Side-chain swaps in a minibinder against a putative gamma-glutamylcyclotransferase

Our target is a putative gamma-glutamylcyclotransferase from Nitrospirales, or possibly one domain of it. The site we are looking at is largely helical, with aromatic and other nonpolar side chains alongside loops that carry several charges.

Here is the target: MSDALFVYGTLQFPEVMEAVTGLALHWVKAEAPGFAQFRFTDRIYPGLVAREGALTQGRVYTNLSNQTWELLDRFEDPIYRRDLLEVYRSDGSKITSHAYVVPLAQQHLLSSELWQMDWFSDVHLDGYVSRCRLFYEAMTSEGLQESFKHTLWKLTDPPQNSQA

And here is our starting minibinder, 65 residues long: GLTESEQLKAVRAELKKQMVGVILFMIRNPSPSPKAHKRLTDLKMKVQRVNERIRKAEAREAAAQ

Structure prediction before any mutation:
């Protein structure tokens, strides 16, 4: 099973990946033939869609743990499907990698505009990283405490009855 | 049967699930509304209150051993 992830959008920023996963993960440059990336019409991040003759630049992370995959799968927009594709690393080597892609049946959700890292960095990156940190904090046991942490999921209403 | 602290932890988990939903909505929308920010703040306060109730319940449960 592949444990590699090809990223082509916001996860290319190390601070975004770290904000989502809590880890400073190692990456290498890579490219995905047969795929193009475009902005969604109503999102600030891109989608990757199969397109003959196209080539998308990105990065590959390898050796992702099961916990990291769980965080990424919960983080990513349900518009995506996690699929396998062939990517080429900068040394020319080919690997089979996961990527979050937009199925062809859903390509109408994409605009015709390319997504640009410089625009995102200038306009959105700081706010986006802050929201990703909130995601990680809420997903992990330390996420909501200021001075002390207990954790875990599910509950509550106000204390009851005896106060009523 | 669940202890008081286990029941409260189940309540906290539901609040955190709701928080994750609000946070993901804010990540996915380019201009998240003030209502989303308020909702998140309200959920954070509820989690803090439940944490206090868990701590107290755990102390009572330990003393009853």
């Amino acid at each position: 099973m592949s444990d590699a992830l090809f990223v082509y959008g916001t996860l290319q920023f190390p601070e975004v990946m770290e904000a989502v996963t809590g880890l400073a993960l190692h990456w290498v440059k890579a490219e995905a033939p047969g795929f193009a990336q475009f902005r969604f019409t109503d999102r600030i991040y891109p989608g990757l869609v199969a397109r003959e003759g196209a080539l998308t630049q990105g990065r590959v992370y390898t050796n992702l743990s099961n916990q990291t995959w769980e965080l990424l799968d919960r983080f990513e927009d349900p518009i995506y499907r996690r699929d396998l594709l062939e990517v080429y690393r900068s040394d020319g080597s080919k690997i089979t990698s996961h990527a979050y892609v937009v199925p062809l049946a859903q390509q109408h959700l994409l605009s015709s505009e390319l997504w640009q890292m410089d625009w995102f960095s200038d306009v959105h990156l700081d706010g986006y990283v802050s929201r990703c940190r909130l995601f990680y904090e809420a997903m992990t046991s330390e996420g909501l405490q200021e001075s002390f942490k207990h954790t875990l999921w599910k509950l509550t209403d106000p204390p009851q009855n005896s106060q009523a | 049967g669940l202890t008081e602290s286990e029941q409260l932890k189940a309540v906290r988990a539901e609040l955190k699930k709701q928080m994750v939903g609000v946070i993901l909505f804010m990540i996915r929308n380019p201009s998240p509304s003030p209502k989303a920010h308020k909702r998140l703040t309200d959920l954070k306060m509820k989690v803090q209150r439940v944490n206090e109730r868990i701590r107290k319940a755990e102390a009572r449960e330990a003393a009853a051993q």

The binder's first helix lays Val20, Ile23, Leu24 and Ile27 on the patch around the target's Phe75 and Phe135, while its second helix touches the target's Leu144. Every structure, gain, loss and tie that follows is computed rather than measured. Each trial builds on the current lead, which at first is the starting design.

Trial 1. We begin with lysine in place of the binder's Arg28. According to the prediction, this variant binds worse than the current lead. Arginine rests against the target's Tyr45 and Asp77 and hydrogen-bonds to the backbone of its Phe75 and Glu76. Lysine keeps only the Tyr45 contact, and the binder shifts. Positive charge alone, it seems, cannot replace those hydrogen bonds.

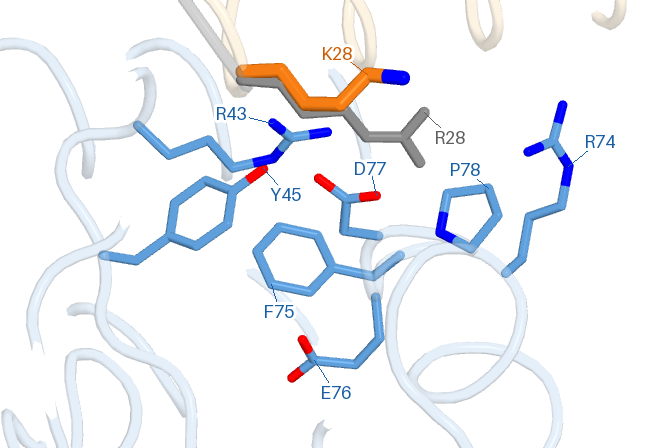
Lysine (new, orange) in place of Arg28 (old, gray), with target residues including Tyr45, Phe75 and Asp77 in blue. Only one of the repeated predictions is pictured each time, with dashes for its possible hydrogen bonds; the text counts only contacts that most of the models share.

Trial 2. Next come methionine in place of Val11 and alanine in place of Ile27. The computed verdict: strongly destabilizing for binding. Val11 only grazes the target, whereas Ile27 nestles against its Phe75, Tyr128 and Arg131. The variant has no reliable placement. Lost nonpolar bulk at position 27 is a plausible cause, but we cannot separate the two swaps.

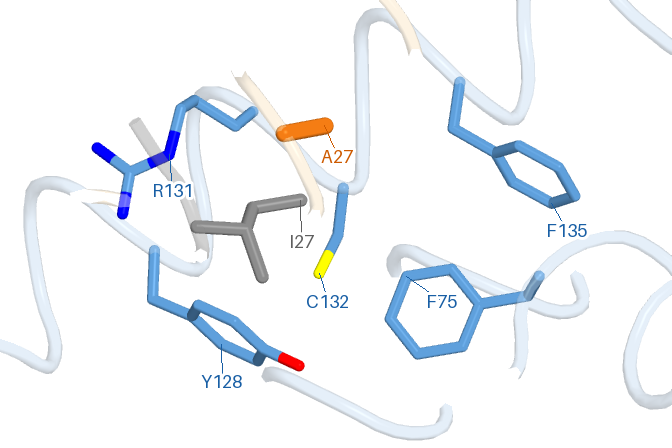
Alanine in place of Ile27, with the target's Phe75, Tyr128 and Arg131.

Trial 3. Putting alanine in place of Arg28 sharply lowers the predicted affinity. Alanine still touches the target's Tyr45, but a methyl group offers no hydrogen bonds, and the binder adopts a different pose. This suggests that arginine's links to the target backbone help position the end of the first helix.

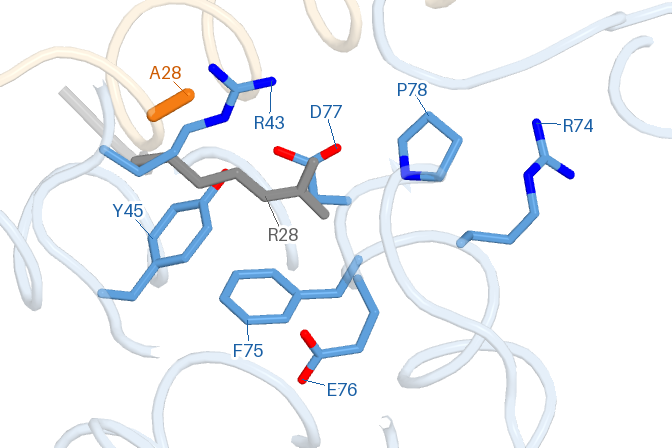
Alanine in place of Arg28, with the target's Tyr45, Phe75 and Glu76.

Trial 4. With aspartate in place of Arg28, the design is predicted to bind far worse than the current lead. No dependable pose emerges, so we reason from chemistry. Aspartate is short, cannot donate arginine's hydrogen bonds, and would probably bring negative charge close to the target's Glu76 and Asp77.

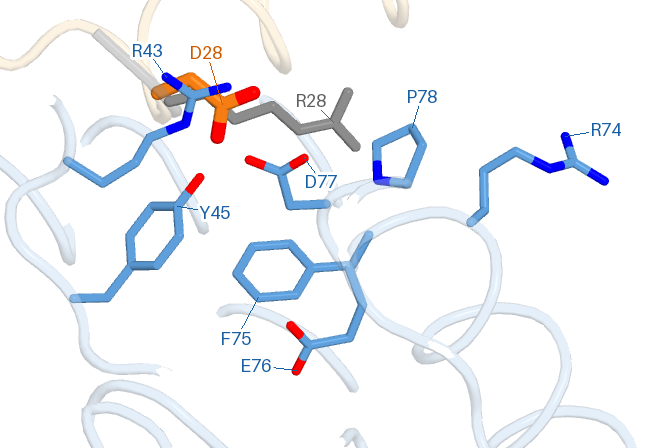
Aspartate in place of Arg28, overlaid on the earlier pose, with the target's Glu76 and Asp77.

Trial 5. The swap here is aspartate in place of Ile23, and it is modelled as severely destabilizing for binding. Isoleucine lies against the target's Leu134 and Phe135; with aspartate, the binder's placement becomes uncertain. The likely problem is the cost of stripping water from a charge to set it among nonpolar neighbours.

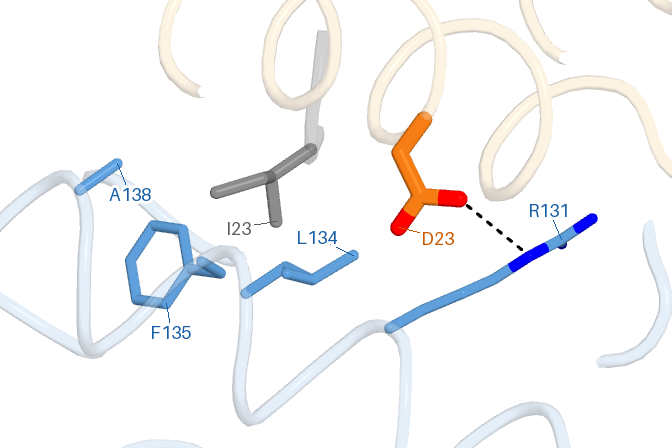
Aspartate in place of Ile23, with the target's Leu134 and Phe135.

Trial 6. Introducing arginine in place of Lys9, in the first helix, and glycine in place of Ser31, in the loop, raises the predicted affinity. Neither position holds a steady target contact before or after. The binder shifts, however, bringing its Met19 and Ile23 onto the target's Phe148 and its His37 onto the target's Thr156. The benefit looks indirect, and neither swap can claim it alone. We carry both forward as the current lead.

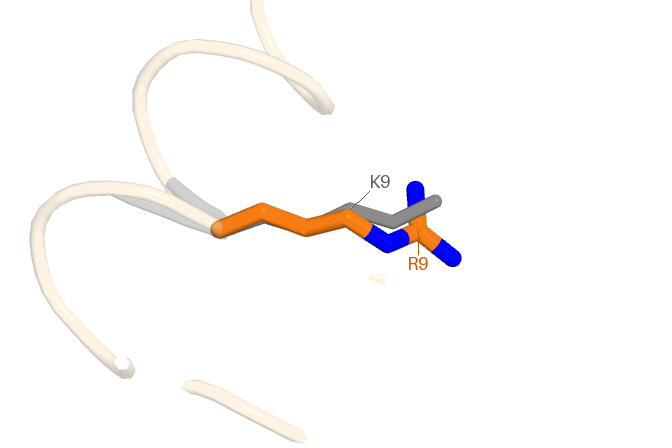
Arginine in place of Lys9, with the old binder overlaid on the new pose and no target residue near enough to draw.

Trial 7. Now take glutamate in place of Gln48, in the second helix. The prediction has it binding about as well as the current lead. Glutamine has no steady partner, while glutamate forms a salt bridge with the target's Lys149. Other contacts appear too, but binder Leu40 leaves target Phe148. Perhaps these changes offset one another; either way, we keep glutamine.

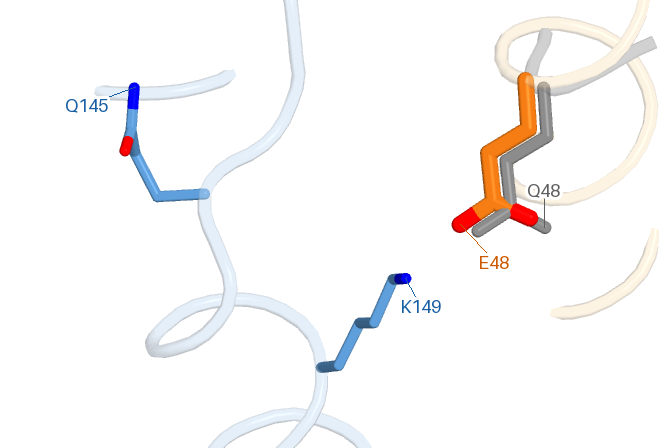
Glutamate in place of Gln48, with the target's Gln145 and Lys149.

Trial 8. This variant pairs glutamine in place of Leu24 with isoleucine in place of Arg28. The predicted effect on binding is strongly destabilizing. Leu24 normally sits against the target's Phe75 and Phe135, and the variant cannot be placed with confidence. We have put a polar group by aromatic rings and removed arginine's hydrogen bonds, and either could be responsible.

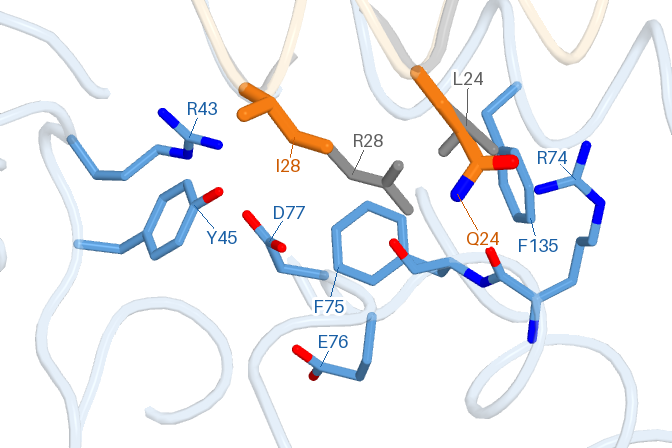
Glutamine in place of Leu24 and isoleucine in place of Arg28, overlaid on the earlier pose, with the target's Phe75, Asp77 and Phe135.

Trial 9. Valine in place of Ile27 leaves the expected affinity about where it was. Valine meets the same target residues, Phe75, Tyr128 and Arg131, and binder Pro30 picks up target His124. A branched nonpolar side chain one carbon smaller apparently suffices. The current lead keeps isoleucine.

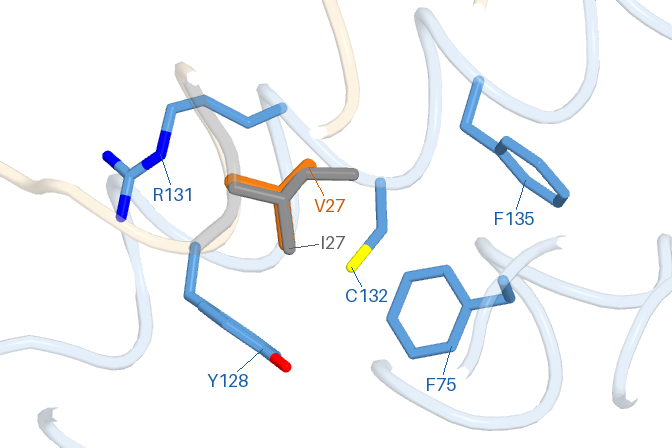
Valine in place of Ile27, with the target's Phe75, Tyr128 and Arg131.

Trial 10. With methionine in place of both Arg12 and Gln48, predicted binding is worse than for the current lead. Arg12, in the first helix, makes a salt bridge with the target's Glu142, whereas neither methionine finds a steady partner. The binder shifts and loses some packing on the target's Leu144 and Phe148. Since Gln48 has no steady contact to lose, we might suspect the missing salt bridge, though this trial does not isolate it.

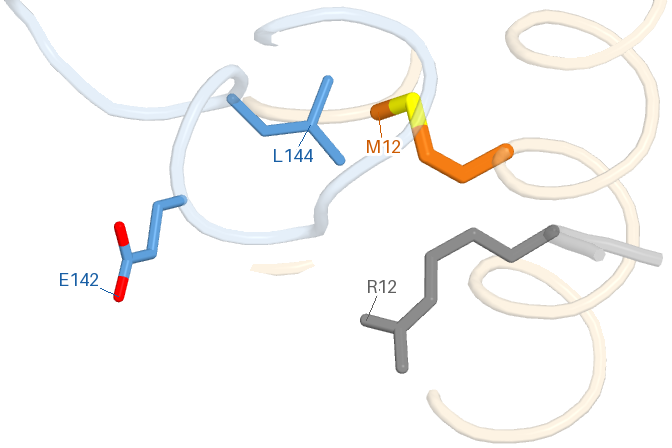
Methionine in place of Arg12, with the target's Glu142 and Leu144.

Trial 11. Here we have valine in place of Pro30 and glutamate in place of Gln48. The computed verdict: neutral for binding, so neither is kept. From the binder's loop, valine touches the target's Ile44 just as proline does. Glutamate has no lasting contact this time, which suggests that its earlier salt bridge is easily lost.

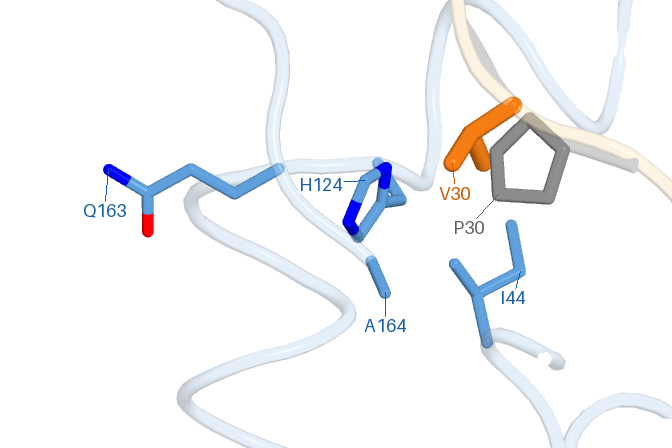
Valine in place of Pro30, with the target's Ile44 and His124.

Trial 12. Introducing tryptophan in place of Val20 and leucine in place of Gly31 greatly lowers the modelled affinity. Val20 fits among the target's Arg74, Phe135, Ala138 and Met139, where a large double ring may find no room. Gly31 has no steady target contact, but leucine could restrict the loop. With paired swaps and no trustworthy pose, both explanations remain open.

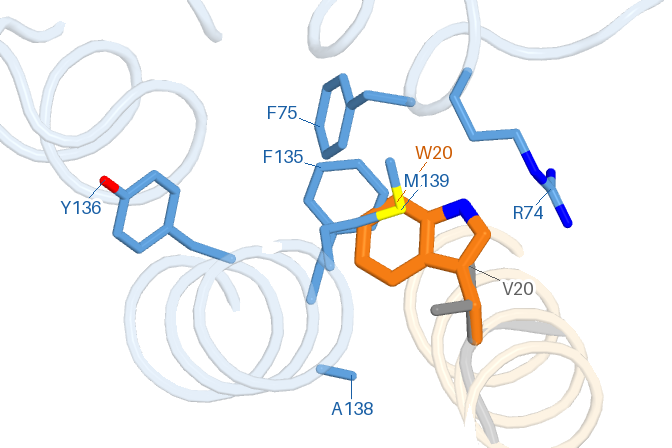
Tryptophan in place of Val20, overlaid on the earlier pose, with the target's Phe135, Ala138 and Met139.

Trial 13. Consider phenylalanine in place of Ile27 together with lysine in place of Arg28. By the prediction, this binds far worse than the current lead, and its pose is unresolved. Lysine alone was already unfavorable in the starting design. The rigid ring may add crowding against the target's Phe75 and Tyr128, but we have not seen it on its own.

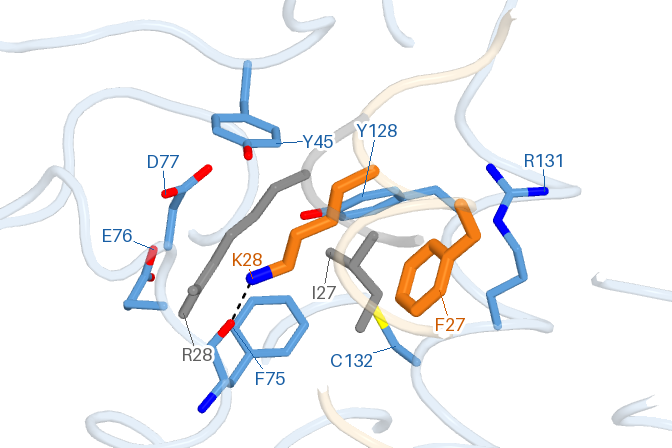
Phenylalanine in place of Ile27 and lysine in place of Arg28, with the target's Phe75, Asp77 and Tyr128.

Trial 14. The swaps are glutamate in place of Met26 and arginine in place of Met45, and they are computed to destabilize binding. Met26 touches the target's Leu155 and makes a backbone hydrogen bond to its Arg131; glutamate merely brushes that arginine. Binder position 45 has no steady contact either way. The binder's Ile23 and Leu40 also lose target Phe148, so reduced packing may explain the pair's result.

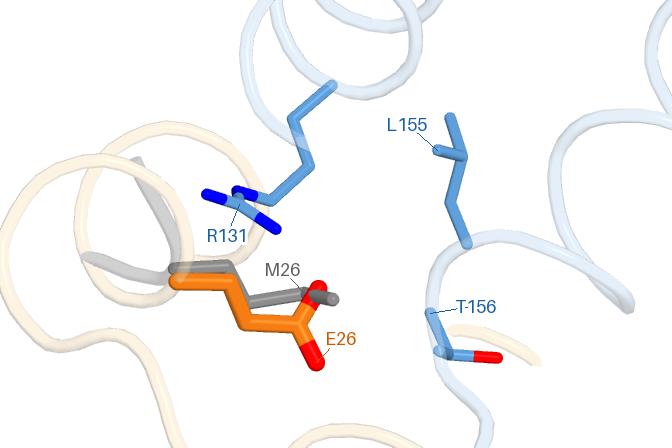
Glutamate in place of Met26, with the target's Arg131 and Leu155.

Trial 15. Putting tyrosine in place of Lys44, in the binder's second helix, raises the predicted affinity. Lysine lies against the target's Phe148 and Lys149, and tyrosine keeps both while adding Leu144. An uncharged ring plausibly suits this nonpolar patch and its neighbouring positive charge. Elsewhere, binder Arg12 and Lys16 gain hydrogen bonds to the backbone of target Glu142, although binder Leu40 leaves target Phe148. This variant becomes the current lead.

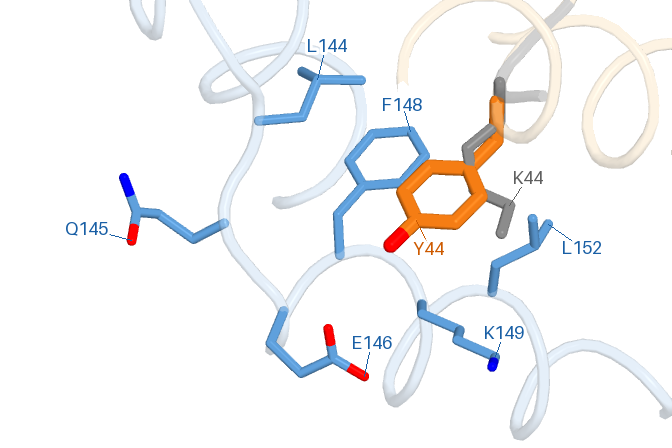
Tyrosine in place of Lys44, with the target's Leu144, Phe148 and Lys149.

Trial 16. With threonine in place of Asn29, the design is expected to bind much like the current lead. This loop asparagine only skims the target's Arg43, and threonine has no steady partner. Binder Pro30 also loses target Ile44, so these loop contacts seem to contribute little. Asparagine stays.

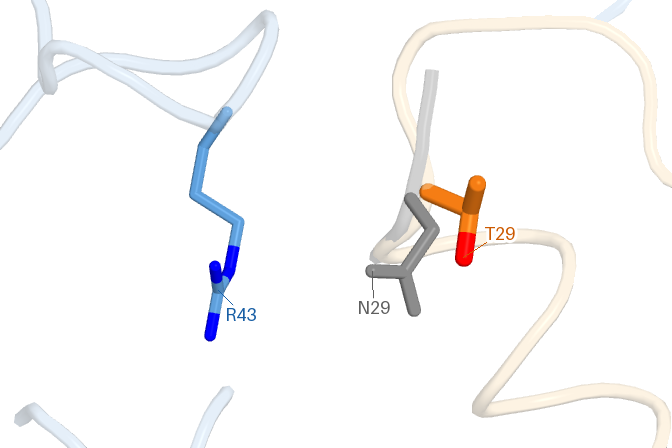
Threonine in place of Asn29, with the target's Arg43.

Trial 17. We turn to histidine in place of Arg28. The modelled verdict: neutral for binding. Histidine keeps the target's Asp77 contact and the hydrogen bond to its Phe75 backbone, loses the bond to Glu76, and adds bonds to the target's Tyr45 and Arg43. It also avoids arginine's close approach to the like-charged target Arg74. We retain arginine, but hydrogen bonding appears to matter more here than charge.

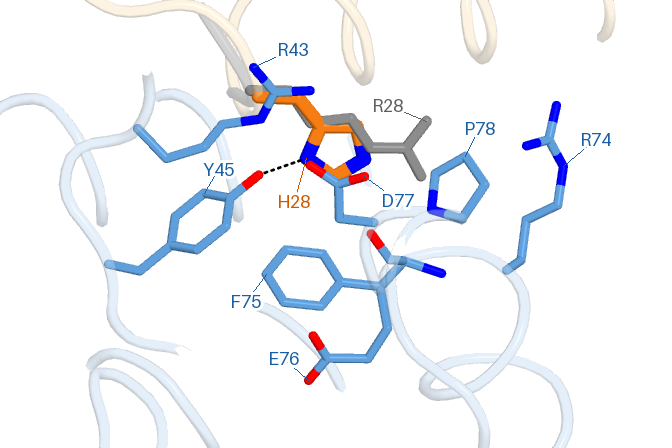
Histidine in place of Arg28, with the target's Arg43, Tyr45, Phe75 and Asp77.

Trial 18. Introducing valine in place of His37, in the second helix, keeps the predicted affinity about the same. Histidine leans on the target's Leu152 and hydrogen-bonds to its backbone, while valine meets the target's Thr156 instead. One contact may compensate for the other, and the swap is not carried forward.

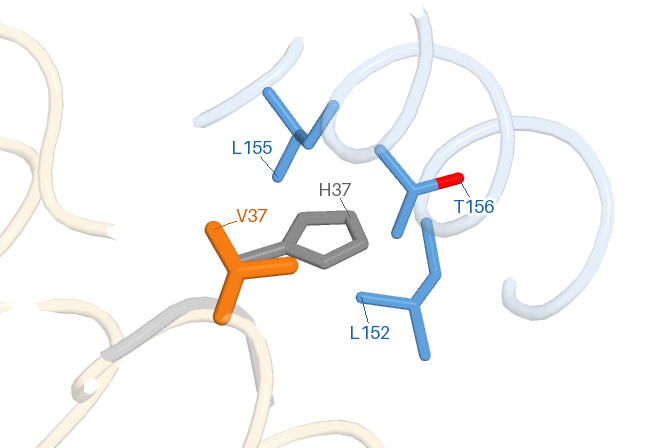
Valine in place of His37, with the target's Leu152 and Thr156.

Our best design overall is therefore the one from trial 15, with arginine in place of Lys9, glycine in place of Ser31 and tyrosine in place of Lys44. It is predicted to bind far better than the start, and its interface is modelled with confidence.

Here is its sequence: GLTESEQLRAVRAELKKQMVGVILFMIRNPGPSPKAHKRLTDLYMKVQRVNERIRKAEAREAAAQ

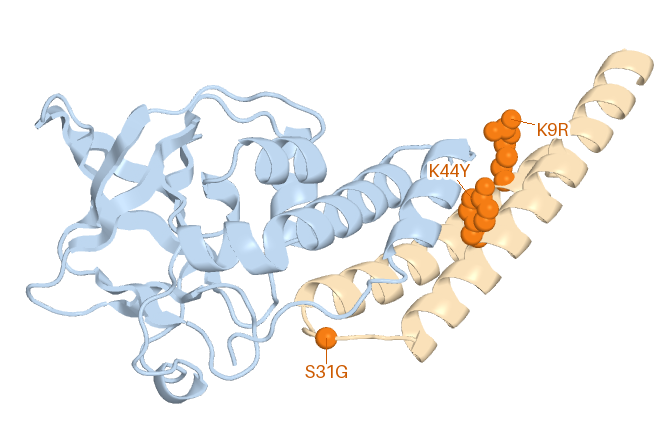
The whole final complex, with the target pale blue, the binder pale orange and side chains that differ from the start as orange spheres.

So what does this target want? The predictions favor a nonpolar face on the binder's first helix, made of Met19, Val20, Ile23, Leu24 and Ile27, covering the target's Phe75, Phe135 and Phe148. Valine also serves at binder position 27. At position 28 they favor a side chain that hydrogen-bonds to the target's Phe75 backbone, as arginine and histidine do.

Around that core, they favor tyrosine at binder position 44, beside the target's Leu144 and Phe148. They also favor keeping the binder's positive Arg9, Arg12 and Lys16, which all reach target Glu142 in the final model, though Arg9 was only introduced together with Gly31. Binder positions 29, 30, 37 and 48 look more forgiving.

The predictions argue against aspartate at binder position 23, and against lysine, alanine or aspartate at 28. More tentatively, because these swaps came in pairs, they discourage large rings at 20 or 27, alanine at 27, polar replacements at 24 or 26, and giving up Arg12.